Biochemist: A lone glutamate on a helix stands out in this site, which is otherwise strands and loops. The target is a DUF6484 domain-containing protein from Burkholderiales, possibly just one domain of it.

Target: MVIGELLAIAEEGHTPLVRHAAQEGTAALAAQTLVDLHEPHIGCRVALMFEDADPQRPVIIGVLHEGGVAPSSTAVGNVEVDVDGERLIVSAREQLVLRCGSASITLTKAGKVLIKGTYVSSRSSGANRITGGSVQLN

Starting nanobody: QVQLQESGGGLVQAGGSLRLSCAASGSISSKSARGWYRQAPGKQREFVAISSGKQTYYAGSVKGRFTISRDNAKNTVYLQMNSLEPEDTAVYYCNVFKDRTQYWGQGTQVTVSA

Structural biologist: Every structure and binding outcome here is a computational prediction, with nothing measured. Numbering runs sequentially along each chain, without antibody conventions. That glutamate is target E39, near the binder's CDR2.

Biochemist: The first round changes binder I to L at position 28, in CDR1, which has no steady target contact. Is that positive, negative or null for affinity?

Structural biologist: Null, by prediction. Leucine makes no steady contact either, so the starting design remains the running best.

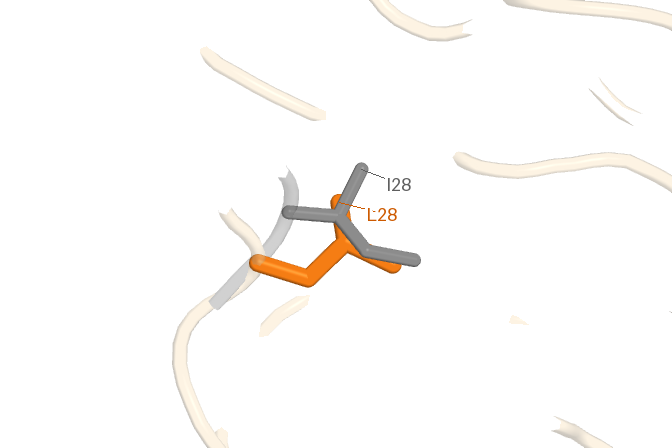
Binder I to L at position 28, with the old side chain gray, the new one orange, and no target residue (blue in other close-ups) near enough to draw. These views use one predicted model apiece and draw its polar contacts as dashes; the description keeps to bonds found in a majority of the models.

Biochemist: Binder Q102, in CDR3, rests against target A27 and hydrogen-bonds to the backbone of A28. Imagine only Q to H at position 102. How does affinity compare?

Structural biologist: Predicted affinity is higher, making this the running best. Histidine keeps both contacts and also packs on A28, perhaps because a compact ring suits these small alanines. Binder R45 also trades packing on target T26 for a backbone hydrogen bond.

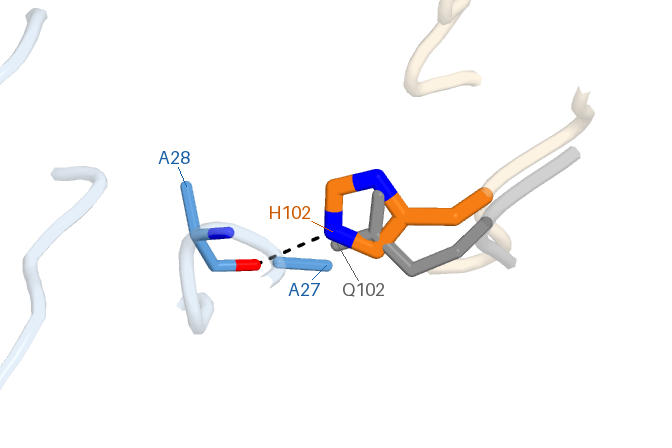
Q to H at position 102, beside target A27 and A28.

Biochemist: Binder F97, in CDR3, lies against target L17. Is binding better with F to I at position 97?

Structural biologist: No, it is predicted to be far worse, and F97 stays. No reliable pose emerges. Isoleucine is still hydrophobic, so the ring's reach or flat face probably matters.

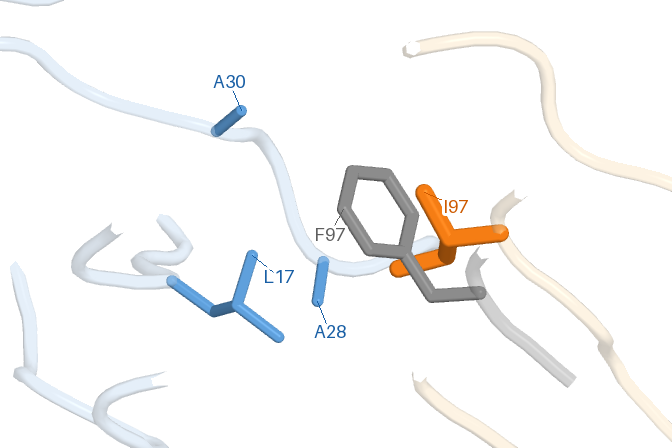
F to I at position 97, with target L17, A28 and A30.

Biochemist: Binder R100, in CDR3, grazes target T15 and A30. Your verdict on R to K at position 100: tighter, looser or the same?

Structural biologist: The same, computationally, so arginine stays. Lysine brushes those two and target E11, and either positive side chain seems adequate at this edge.

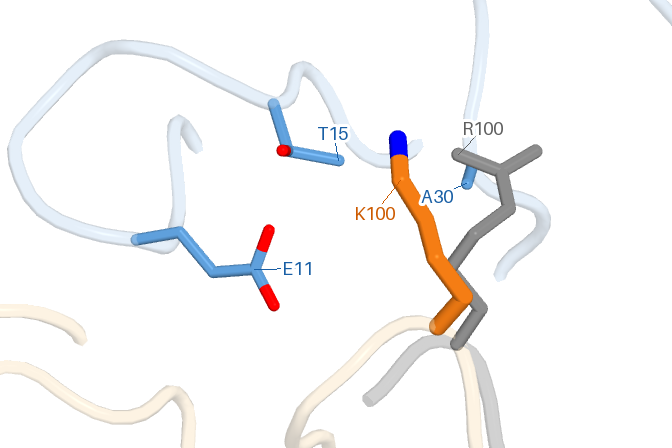
R to K at position 100, near target E11, T15 and A30.

Biochemist: Binder K31, in CDR1, touches target E11 and E12, while H102 holds A27 and A28. Does K to E at position 31 with H to Y at position 102 gain binding?

Structural biologist: No, it loses predicted binding, and both are dropped. Tyrosine keeps histidine's contacts, binder R45 regains packing on T26, and binder E31 touches only E12. An acid beside two acids may be repelled, but neither mutation is isolated.

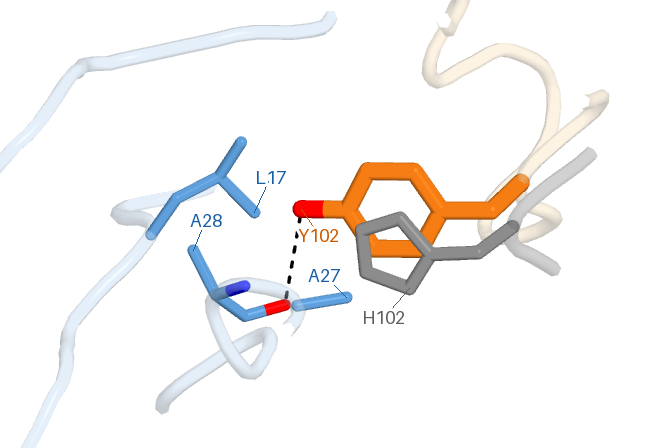
H to Y at position 102, with target L17, A27 and A28.

Biochemist: Take K to Q at position 31 and F to L at position 97, where the old residues meet target E11, E12 and L17. Does the binder attach better than before?

Structural biologist: No, far less well in the prediction, and without a dependable pose. The running best stands. Losing the ring is a plausible cause, given the isoleucine result, though glutamine may contribute.

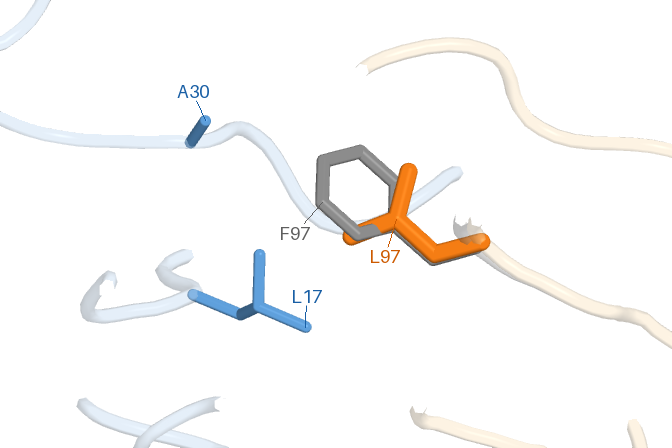
F to L at position 97, laid onto the earlier design's pose, with target L17 and A30.

Biochemist: Binder K54, in CDR2, has no steady contact, and H102 sits on target A27 and A28. How do you rate K to R at position 54 with H to Y at position 102?

Structural biologist: Negative for predicted affinity, so neither is kept. The pose is too uncertain to read contacts. Tyrosine appears in two losing pairs, which suggests it suits this spot less than histidine without proving it.

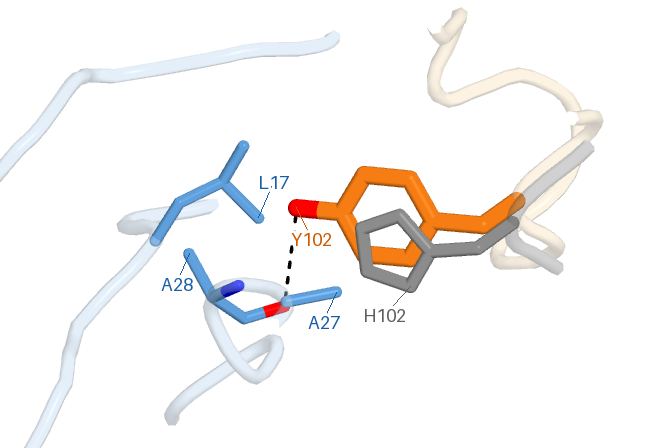
H to Y at position 102, alongside target L17, A27 and A28.

Biochemist: In CDR2, binder S52 hydrogen-bonds to the backbone of target I9, and G53 skims E11. Picture S to T at position 52 and G to I at position 53. How does affinity compare?

Structural biologist: It is computed to be comparable, and the running best is unchanged. Threonine only grazes target A8 and I9, and isoleucine finds no steady partner. Binder K31 gains a salt bridge to E12, possibly offsetting the lost hydrogen bond.

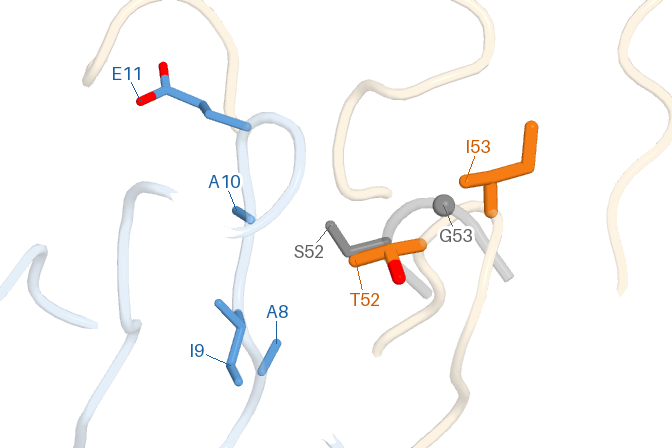
S to T at position 52 and G to I at position 53, by target A8, I9, A10 and E11.

Biochemist: Binder K31 still meets target E11 and E12, and S52 the I9 backbone. Is binding better with K to N at position 31 and S to R at position 52?

Structural biologist: No, the prediction is far worse, with no trustworthy pose, and both are discarded. Arginine may be too long for a spot so near the target strand, but asparagine could share the blame.

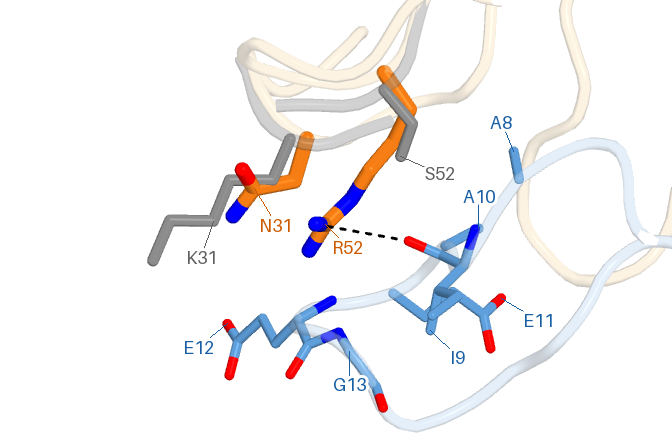
S to R at position 52 and K to N at position 31, along target A8 through G13.

Biochemist: Binder I50, in CDR2, packs against target L7 and A8, and K31 against E11 and E12. Tighter, looser or the same with K to W at position 31 and I to F at position 50?

Structural biologist: Tighter, as modelled, and both enter the running best. Tryptophan lies against both glutamates and adds a backbone-to-backbone hydrogen bond with E11. Phenylalanine keeps L7 and A8 while reaching target L17 and A28. The larger rings probably bury more surface, though the credit cannot be divided.

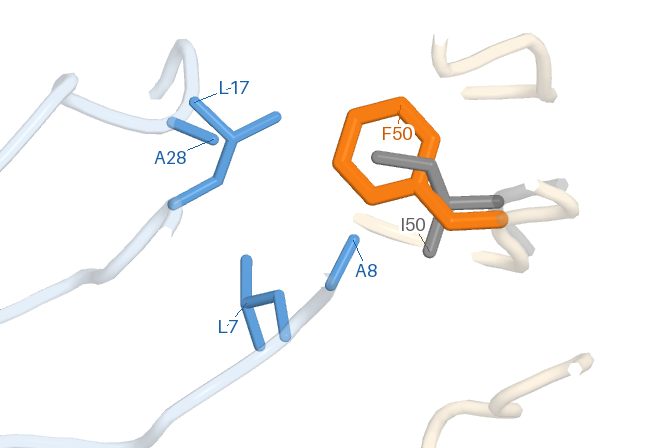
I to F at position 50, among target L7, A8, L17 and A28.

Biochemist: Binder Q55, in CDR2, leans on target E39 and I42. Is Q to S at position 55 a gain-of-binding mutation?

Structural biologist: Yes, it gains predicted binding and joins the running best. Serine gives up I42 but packs on and hydrogen-bonds to E39, while binder K54 gains a backbone hydrogen bond to E39. The shorter side chain may let the loop settle against that glutamate.

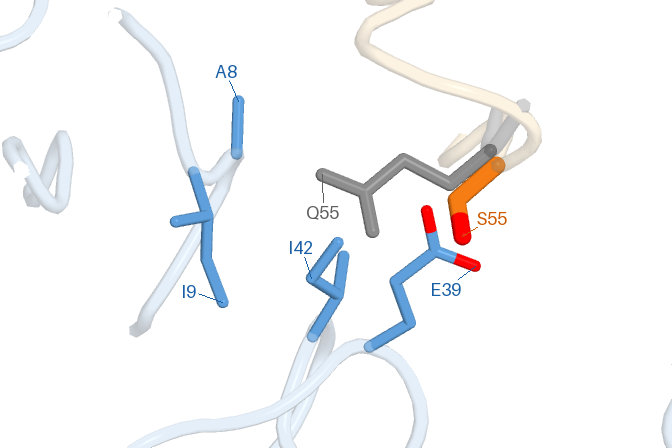
Q to S at position 55, with target A8, I9, E39 and I42.

Biochemist: Binder A33, in CDR1, lightly touches target A8, A10 and L17. After A to S at position 33, does it attach better?

Structural biologist: No, it is expected to attach far less well, so alanine stays. Serine makes the same light contacts, but binder F47 loses target R19 and F50 loses L17. Burying a hydroxyl among nonpolar side chains is probably costly.

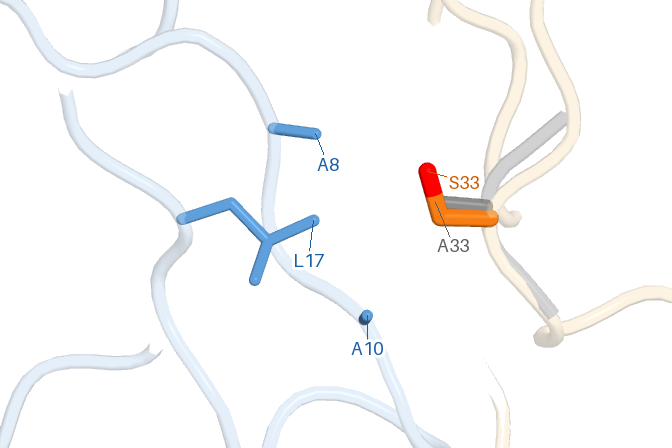
A to S at position 33, facing target A8, A10 and L17.

Biochemist: Binder S52 bonds to the target I9 backbone, and G53 now brushes E39. Rate S to L at position 52 with G to K at position 53.

Structural biologist: Strongly negative in the prediction, with no convincing pose, so neither is kept. The earlier threonine and isoleucine pair is tolerated, so a longer side chain at 52 may cause crowding, although lysine's part is unresolved.

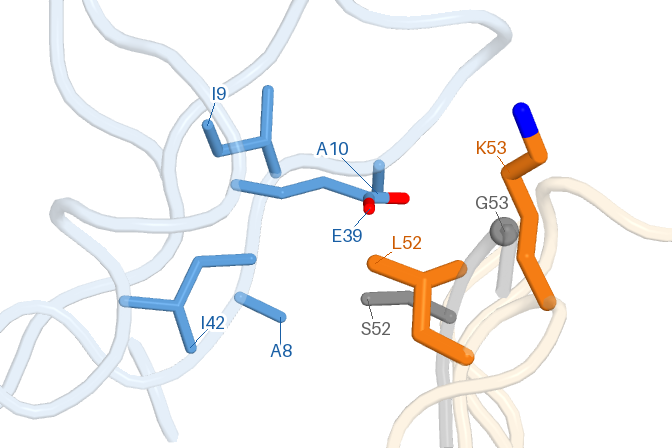
S to L at position 52 and G to K at position 53, near target A8, I9, E39 and I42.

Biochemist: Binder K54 now has its backbone hydrogen bond to target E39. Suppose the only difference is K to R at position 54. How does affinity compare?

Structural biologist: Roughly unchanged, by computation, and lysine stays. Arginine keeps the bond, as befits a backbone contact. Binder F47 loses target R19 at no evident cost.

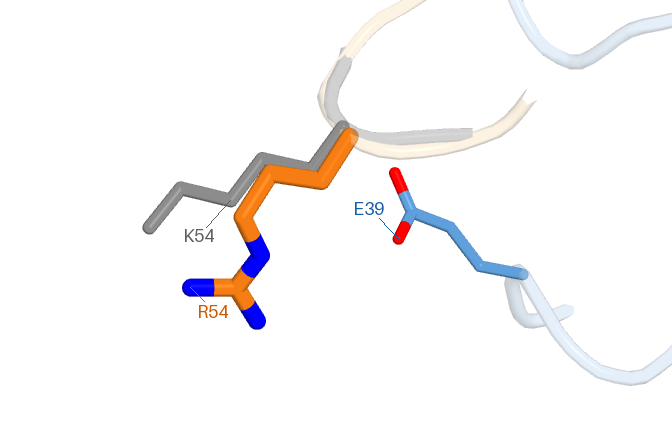
K to R at position 54, beside target E39.

Biochemist: Binder A33 still just reaches target A8, A10 and L17. Is binding better with A to P at position 33?

Structural biologist: No, it is predicted to be about the same, so alanine remains. Proline packs on all three, but binder W31 loses its E11 contacts and F50 loses L17, perhaps cancelling the benefit. Since F50 loses L17 with serine too, polarity better explains serine's drop.

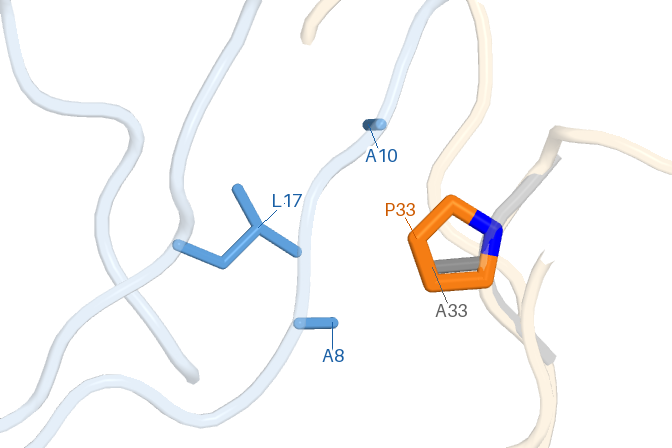
A to P at position 33, against target A8, A10 and L17.

Biochemist: Binder F97 now covers target A10, T15 and L17. Your verdict on F to T at position 97?

Structural biologist: Far looser, by prediction, with no credible pose, so phenylalanine stays. Small, polar threonine presumably cannot cover that patch.

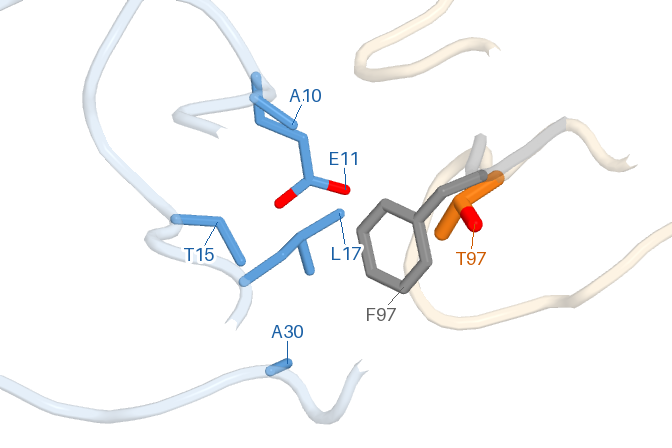
F to T at position 97, laid onto the earlier design's pose, with target A10, T15, L17 and A30.

Biochemist: Which design is best overall?

Structural biologist: The one carrying W31, F50, S55 and H102. It is predicted to bind far better than the start, with moderate confidence in the interface.

Final nanobody: QVQLQESGGGLVQAGGSLRLSCAASGSISSWSARGWYRQAPGKQREFVAFSSGKSTYYAGSVKGRFTISRDNAKNTVYLQMNSLEPEDTAVYYCNVFKDRTHYWGQGTQVTVSA

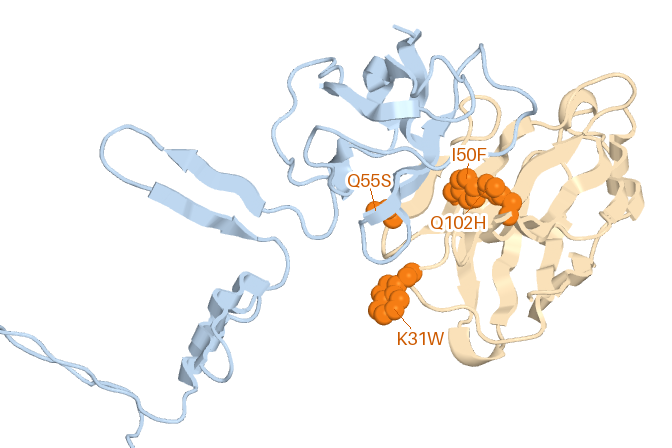
The final complex, with the target pale blue, the binder pale orange and the side chains that differ from the start as orange spheres.

Biochemist: So what does this target want from a binder?

Structural biologist: The predictions favor aromatic rings over the largely nonpolar patch around target L17, supplied by binder F97 and F50. They also favor a small hydrogen-bonding side chain at binder 55 for target E39, and histidine at 102 for A27 and A28. Binder W31 suits target E11 and E12, though its benefit is inseparable from F50's.

Binder Y37, F47, Y57 and W104 contact the target too, but their importance is untested. Either lysine or arginine serves at binder 54 and 100. The predictions argue against losing the ring at 97 or putting a hydroxyl at 33. Less certainly, since these only occur in pairs, they disfavor long side chains at 52, glutamate at 31 and tyrosine at 102.